A binder for this site on the MPN domain of Mbur_0382, a UPF0758 protein from Methanococcoides burtonii, faces a mixed chemical problem. Two target helices expose isoleucine, leucine and methionine side chains, which favor burial, beside lysine, arginine and glutamate, which need water or an opposite charge.

Target sequence: KIRSANDVYSLLYPRHRELKKEHLTALYLDTKNNIIKEEVISIGSLNANIVHPREVFKSALMESSASVILTHNHPSGDPAPSREDIAVTEKLVEGGKILGISVLDHVIIGDGRYVSLKEEGYI

Starting minibinder, 63 residues: MTEEELEELLEREWERLSGSEASELELKAARNVRRSWRDIPDAERFEELVREAFEIVREVEER

Computed backbone of the complex, before any changes:
Amino acid sequence: KIRSANDVYSLLYPRHRELKKEHLTALYLDTKNNIIKEEVISIGSLNANIVHPREVFKSALMESSASVILTHNHPSGDPAPSREDIAVTEKLVEGGKILGISVLDHVIIGDGRYVSLKEEGYI
Amino acid sequence: MTEEELEELLEREWERLSGSEASELELKAARNVRRSWRDIPDAERFEELVREAFEIVREVEER
Repeated sequence: KIRSANDVYSLLYPRHRELKKEHLTALYLDTKNNIIKEEVISIGSLNANIVHPREVFKSALMESSASVILTHNHPSGDPAPSREDIAVTEKLVEGGKILGISVLDHVIIGDGRYVSLKEEGYI
Repeated sequence: MTEEELEELLEREWERLSGSEASELELKAARNVRRSWRDIPDAERFEELVREAFEIVREVEER
């Protein structure tokens, strides 16, 4: 069950710390914030022209998800969001509003640190 | 975008549905469009998202 951005970080950091490329992952949640599916959406640098709402929300609808949390790692170890990270997030938040599937957060995983775009006010 | 333009967009998407009854997901998407259009100020981006949303719903339901 996910209660905070730290829960996302704790879950995924051990699995993502060795990755050499960015992996954008969607965590699909039920109404009680239990993870019902984890799916890698994209590998490689995030780009709003490549990451489309269809890639995220088709699976969300098929799984009857209430919400989605986005996460990706920065191989550099620095979790500071890029403009593309913010742009991808904004596009997906807008798509979620139309489809009725809330994007609750986007957690960027660095080395021993994370940034929550919700906590930073981007969401 | 004006409320009249919003309703015209929804009517176009609804006419694409006219050969079948609207599903619960399509009805939900339409309600969400009416609730959220003021939150997405770029009309062209909004129209693209709406079209894509209805296409996604139809694709999921065709399985």

All structures and binding effects here are computed, not measured, and may be mistaken.

The binder's second and third helices meet around target I98, and the third continues past target R54, K58 and M62. Each mutant is made from, and compared with, the best design so far, called the baseline.

## Mutant 1: N32S/D39L/V60M/R63K

Binder N32 rests on target I98 and hydrogen-bonds to its backbone, while D39 pairs with target K97. V60 covers target K58, L61 and M62, and R63 lies near the like charge of that lysine. Predicted affinity declines with the four substitutions. The mutant has no reliable pose, so the lost salt bridge is only one possible cause.

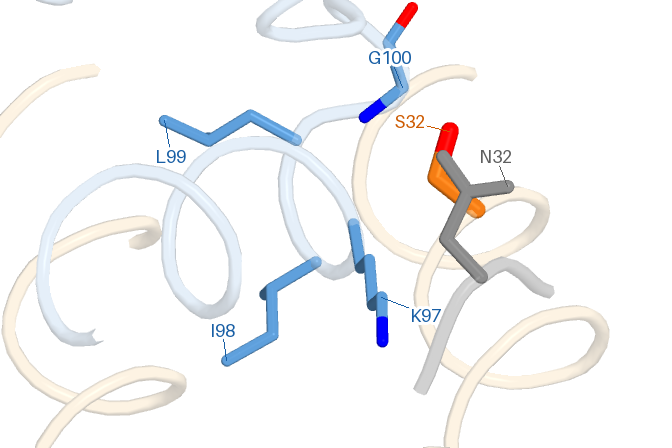
N32S, with the old side chain gray, the new one orange, and target K97, I98, L99 and G100 blue. Throughout, dashed lines are the polar contacts of just the one model drawn; some don't hold up in repeat predictions, and the text doesn't count them.

## Mutant 2: N32D

The binder amide that bonds to the backbone of target I98 becomes a carboxylate of similar size. After N32D, the binder is expected to bind more loosely, and its placement becomes uncertain. Aspartate cannot donate a hydrogen bond, and its charge probably suits the carbonyls at the end of the target helix poorly.

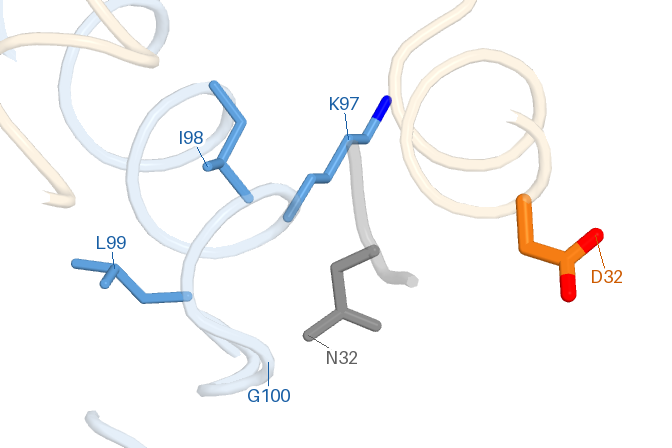
N32D, laid onto the baseline pose beside target K97 through G100.

## Mutant 3: I40V/L49D/E59M

Binder I40, in a loop, and L49, in helix 3, both lie against target E94 and I98, while E59 pairs with target K58. The combination is predicted to be unfavorable for binding. No dependable pose emerges. Aspartate between an acid and a hydrocarbon is a plausible liability, though it is not tested alone.

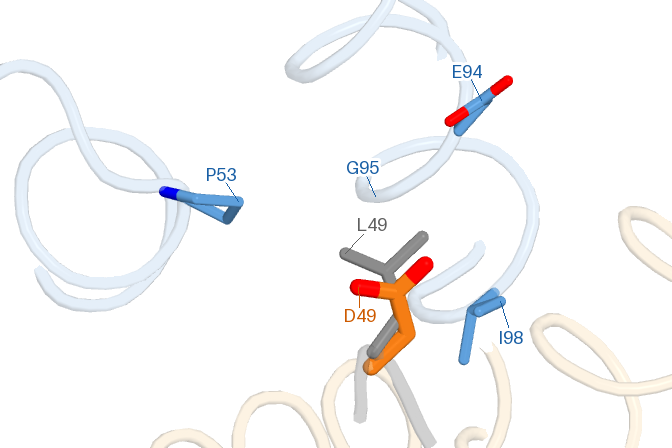
L49D, superimposed on the baseline pose near target P53, E94 and I98.

## Mutant 4: A29N/N32H/E59W

In binder helix 2, A29 grazes target I98 and N32 bonds to its backbone. E59 forms a salt bridge with target K58. Computed affinity falls below the baseline. The geometry is unresolved, but added polarity near the isoleucine, a bulkier ring at 32 and the missing ion pair could each contribute.

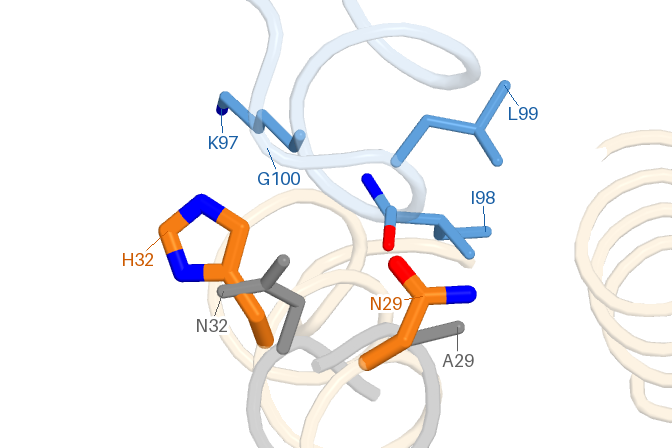
N32H and A29N, laid onto the baseline pose by target K97 through G100.

## Mutant 5: D39S/R45E/E59N/R63K

Binder D39, R45 and E59 form salt bridges with target K97, E94 and K58, respectively, and R63 sits near the last of these. After the substitutions, weaker binding is predicted. No arrangement can be assigned with confidence. Neutralizing two acids and reversing a positive charge presumably spoils the electrostatic match.

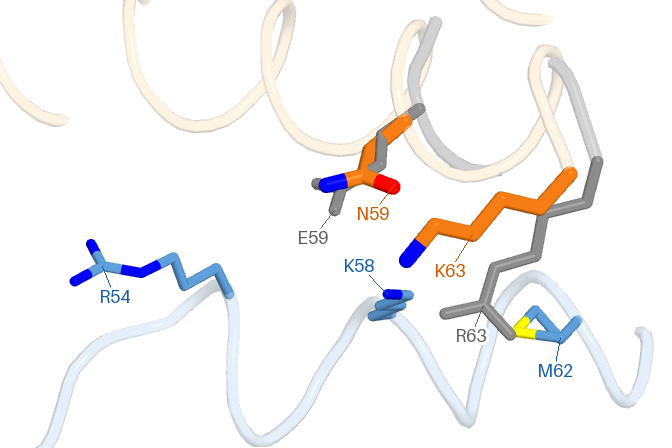
E59N and R63K beside target R54, K58 and M62.

## Mutant 6: E11D

Binder E11, in helix 1, has no lasting contact with the target. E11D is predicted to be neutral for binding. The aspartate also stays clear, and although binder E59 stops resting on target K58, shortening this remote acid seems to matter little. The starting design remains the baseline.

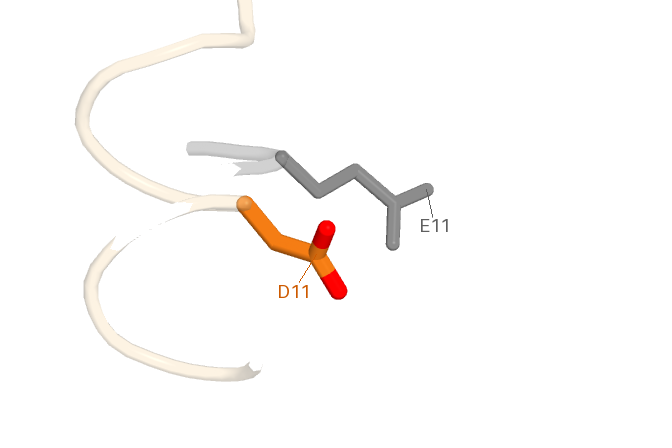
E11D, with no target residue near enough to draw.

## Mutant 7: A29L

The methyl group of binder A29 only just reaches target I98. Predicted affinity improves with A29L, and this mutant becomes the baseline. Leucine covers both I98 and L99 of the target, and binder S36 now meets target K97. The added nonpolar burial apparently outweighs losing the binder's N32 hydrogen bond and the packing of E59 and V60 against target K58.

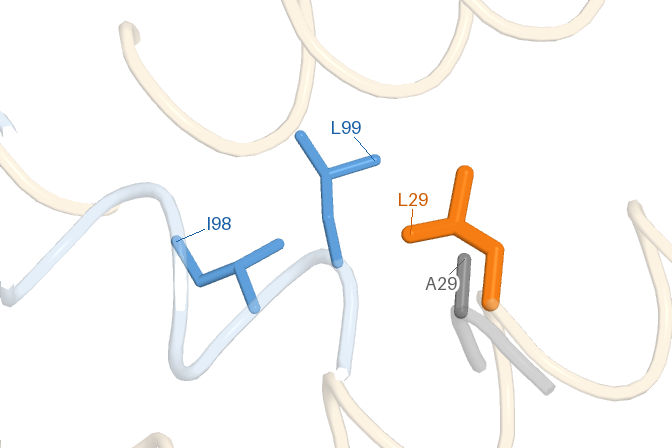
A29L beside target I98 and L99.

## Mutant 8: F46R/L49A/V57E

Along binder helix 3, F46 contacts target I98, L49 contacts target E94 and I98, and V57 brushes target L61 and L99. After these substitutions, the binder is expected to bind far more loosely. It has no trustworthy pose. Two new charges and a truncated side chain probably dismantle the hydrophobic face, though their shares cannot be separated.

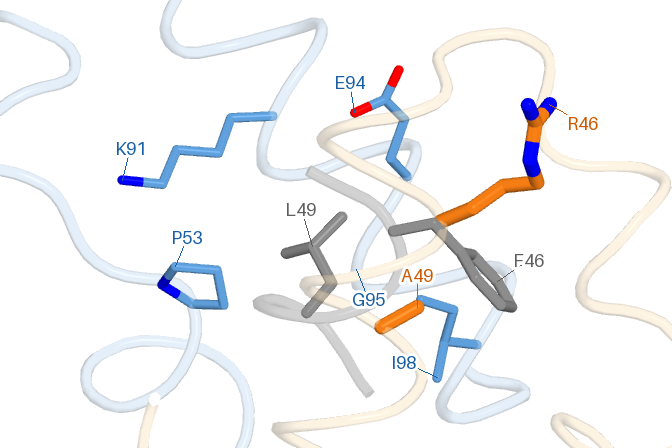
L49A and F46R, overlaid on the baseline pose near target P53, K91, E94 and I98.

## Mutant 9: L29V/N32S/V33I

Binder L29 covers target I98 and L99, while N32 leans on the isoleucine and V33 grazes it. The set is computed to be neutral for binding and is not kept. V29 retains only target L99, I33 reaches target I98, and S32 hydrogen-bonds to the target backbone at K97, I98 and G100. These gains may offset the smaller side chain at 29.

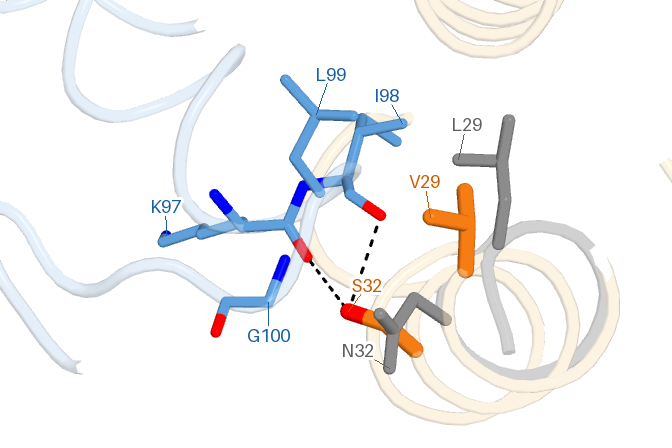
N32S and L29V beside target K97 through G100.

## Mutant 10: V33S/R45V/R63L

Binder V33 skims target I98, R45 pairs with target E94, and R63 touches target M62 close to K58. Predicted affinity does not depart from the baseline, which stands. V45 gives up the salt bridge, S33 remains marginal, and L63 keeps the methionine contact without the charge. Relieved repulsion and a restored N32 hydrogen bond may balance the loss.

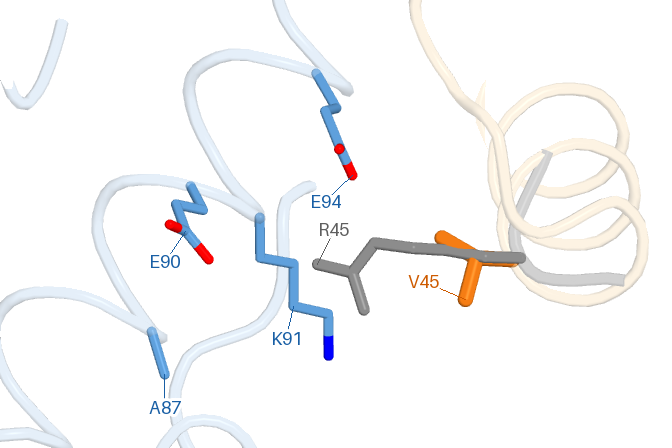
R45V near target A87, E90, K91 and E94.

## Mutant 11: L17H/D39E/R63Q

Binder L17 lies off the interface, D39 now scarcely reaches target K97, and R63 rests on target M62 near K58. After the substitutions, tighter binding is predicted, and all three are carried forward. E39 forms a salt bridge with target K97, Q63 keeps the methionine contact, and H17 stays away. Longer reach at 39 and less repulsion at 63 are both plausible causes.

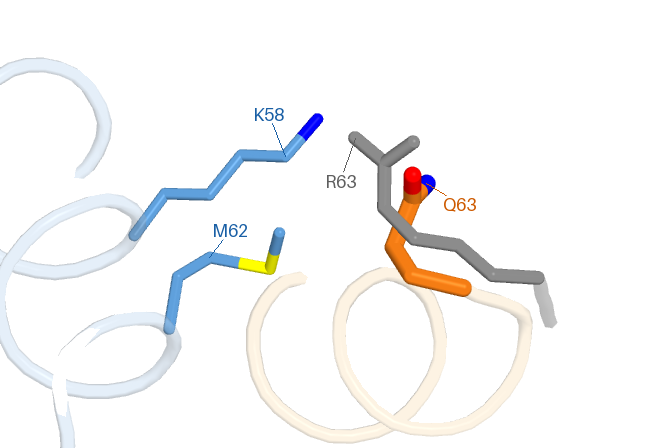
R63Q beside target K58 and M62.

## Mutant 12: K28R/N32S/R45K

Binder K28 has no steady partner, N32 touches target I98, and R45 lies along target E94 in a salt bridge. This combination is predicted to be neutral for binding and is set aside. S32 bonds to the target backbone at K97, I98 and G100, and K45 preserves the ion pair. Perhaps offsetting the new bonds, binder I40 and L49 leave target E94, and E52 loses its hydrogen bond to target R54.

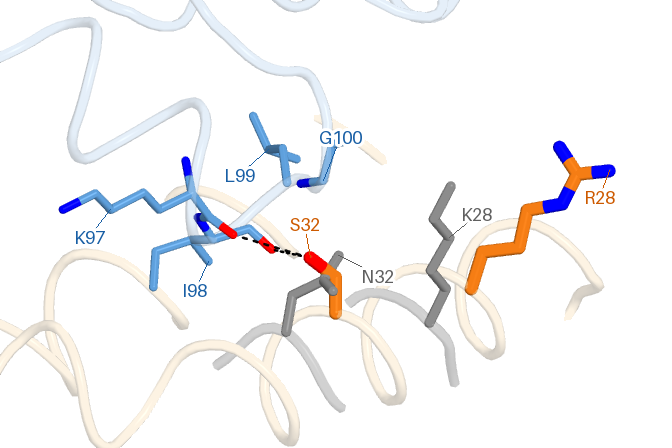
N32S and K28R near target K97 through G100.

## Mutant 13: K28R/N32S/S36G

Binder S36 rests against target K97, one helical turn from N32 on target I98, while K28 is unengaged. Modelled affinity declines from the baseline. S32 makes its backbone bonds and R28 grazes target S65 and G100, but G36 loses contact. Since mutant 12 tolerates the other two substitutions, suspicion falls on glycine, which removes a side chain and tends to destabilize helices.

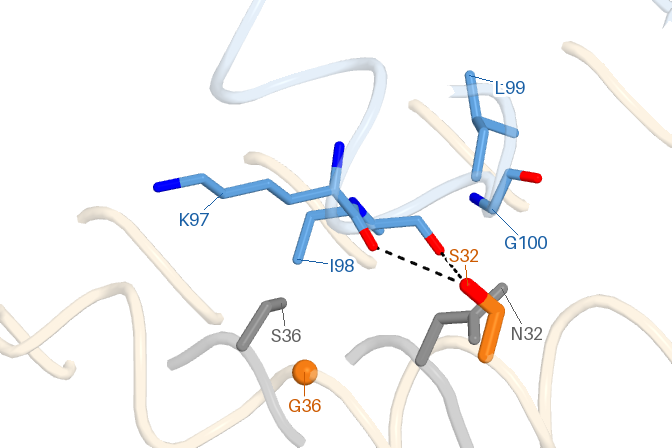
N32S and S36G beside target K97 through G100.

## Mutant 14: F46V/L49F/E55N

Binder F46 and L49 both press on target I98, with L49 also meeting target E94, and E55 brushes target R54. After these substitutions, the binder is predicted to hold more loosely. F49 keeps the leucine's partners, but V46 and N55 lose theirs, and binder N32 shifts toward target L99 and G100. Poorer coverage of target I98 is a likely explanation.

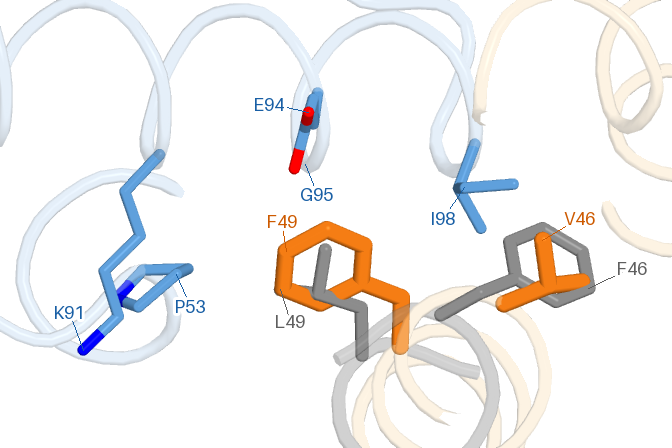
L49F and F46V near target P53, K91, E94 and I98.

## Mutant 15: E39R/R45K/E52K/E55D

Binder E39 and R45 pair with target K97 and E94. E52 touches target P53 and bonds to the backbone of target R54, a residue that E55 grazes. The set is computed to be unfavorable for binding. K45 keeps its salt bridge, but the other three disengage. The two charge reversals probably conflict with the target's basic side chains.

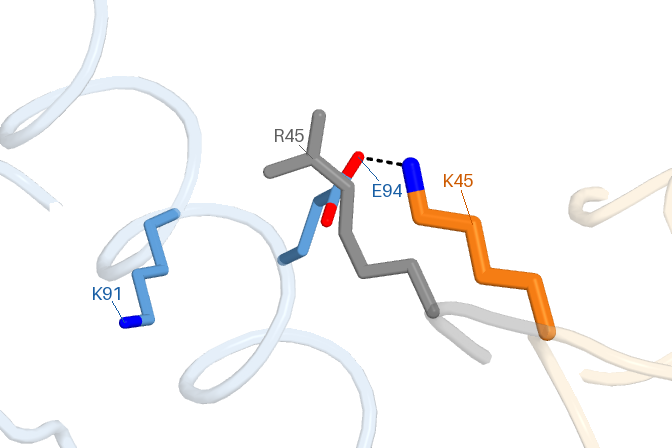
R45K beside target K91 and E94.

## Mutant 16: G19I/N32S/R45K/R58M

Binder G19, in a loop, and R58, in helix 3, lack stable target contacts. N32 meets target I98, and R45 pairs with target E94. Predicted affinity improves, and all four substitutions enter the baseline. S32 bonds to the target backbone at K97, I98 and G100, K45 holds the salt bridge, and binder S36 and V50 settle onto target I98 as L29 leaves it. Mutant 12 includes N32S/R45K without gain, so I19 or M58 may help indirectly, although neither engages the target.

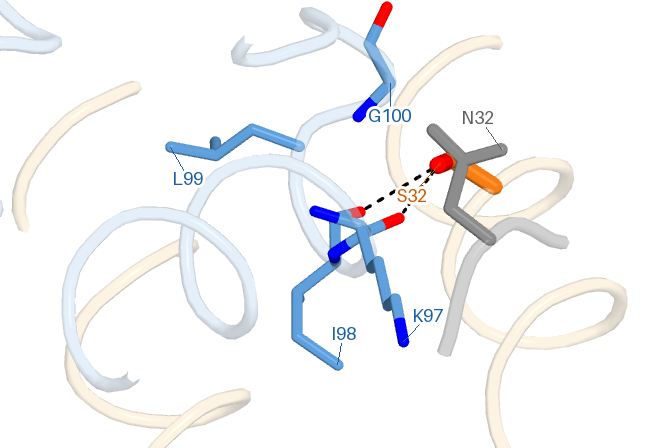
N32S next to target K97, I98, L99 and G100.

## Mutant 17: L10I/V33I/S36T

Binder L10 is outside the interface, V33 skims target I98, and S36 touches target K97 and I98. After the substitutions, the binder is expected to bind as before, and the baseline stays. T36 keeps only the lysine, I33 remains marginal, and I10 has no partner. Binder L29 regains target I98 as V50 loses it, suggesting an even exchange of packing.

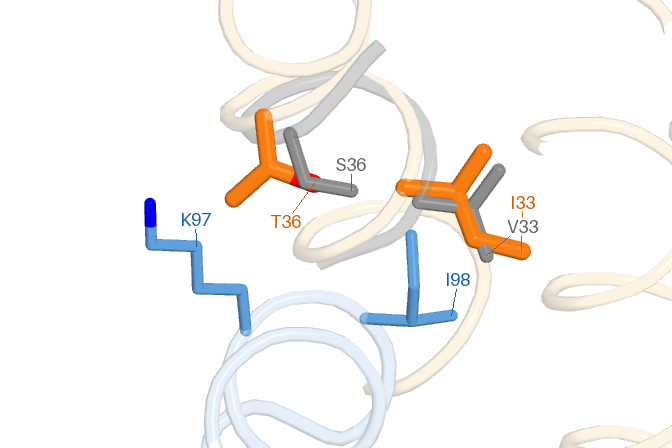
S36T and V33I beside target K97 and I98.

## Mutant 18: V33I

Binder V33, at the fringe of target I98, is lengthened by one carbon. V33I is predicted to be neutral for binding and is not retained. The new side chain still hardly reaches target I98, and binder S36 slips off that residue. The extra carbon seems to bury little.

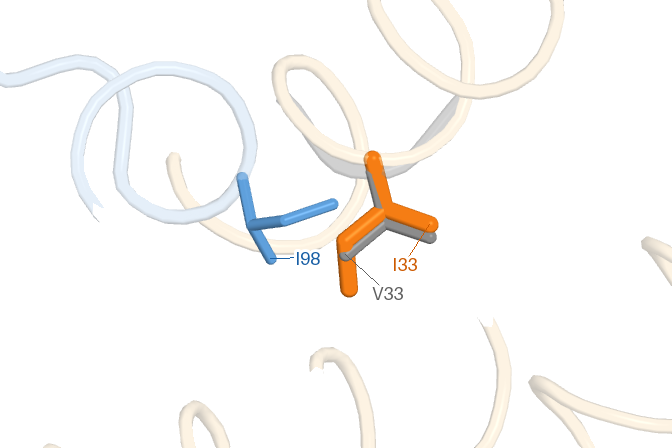
V33I beside target I98.

## Mutant 19: W14L/A22P/E62A

Binder W14 in helix 1, A22 in the following loop and E62 in helix 3 all lack persistent target contacts. Computed affinity rises above the baseline, and the substitutions are kept. The new residues do not engage the target either, so contacts do not explain the gain. An effect on the binder's own fold, such as loop stiffening by proline, is conceivable.

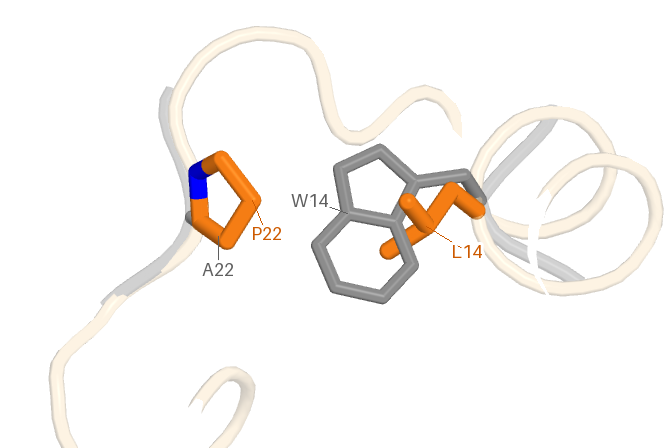
W14L and A22P, with no target residue close enough to show.

## The resulting design

Mutant 19 is the best design overall, with predicted binding far better than at the start and a confidently modelled interface. It carries W14L/L17H/G19I/A22P/A29L/N32S/D39E/R45K/R58M/E62A/R63Q.

Final sequence: MTEEELEELLERELERHSISEPSELELKLARSVRRSWREIPDAEKFEELVREAFEIVMEVEAQ

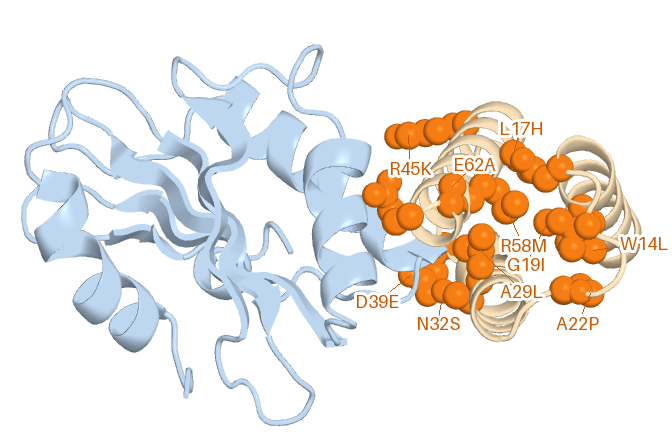
The final complex, with the target pale blue, the binder pale orange, and side chains that differ from the start as orange spheres.

The predictions favor a hydrophobic enclosure for target I98 and L99. Binder I40, F46, L49 and V50 surround the isoleucine, while L29 and A53 cover the leucine. A29L is the only gain traced to a single substitution. On the other target helix, binder I56 lies against R54 and K58, and binder V60 against K58, L61 and M62.

Around this core, the favored design places serine at 32 to bond with the target backbone, and serine at 36 against target K97 and I98. Its charges complement the site: glutamate at 39 for target K97, glutamates at 55 and 59 for target R54, and neutral glutamine at 63 on target M62. Lysine or arginine at 45 pairs with target E94, though that bridge appears dispensable, and position 33 is permissive.

The predictions disfavor aspartate at 32. With less certainty, because the substitutions come in groups, they also argue against glycine at 36, small or charged residues at 46 and 49, and reversed charges at 39, 45 and 52.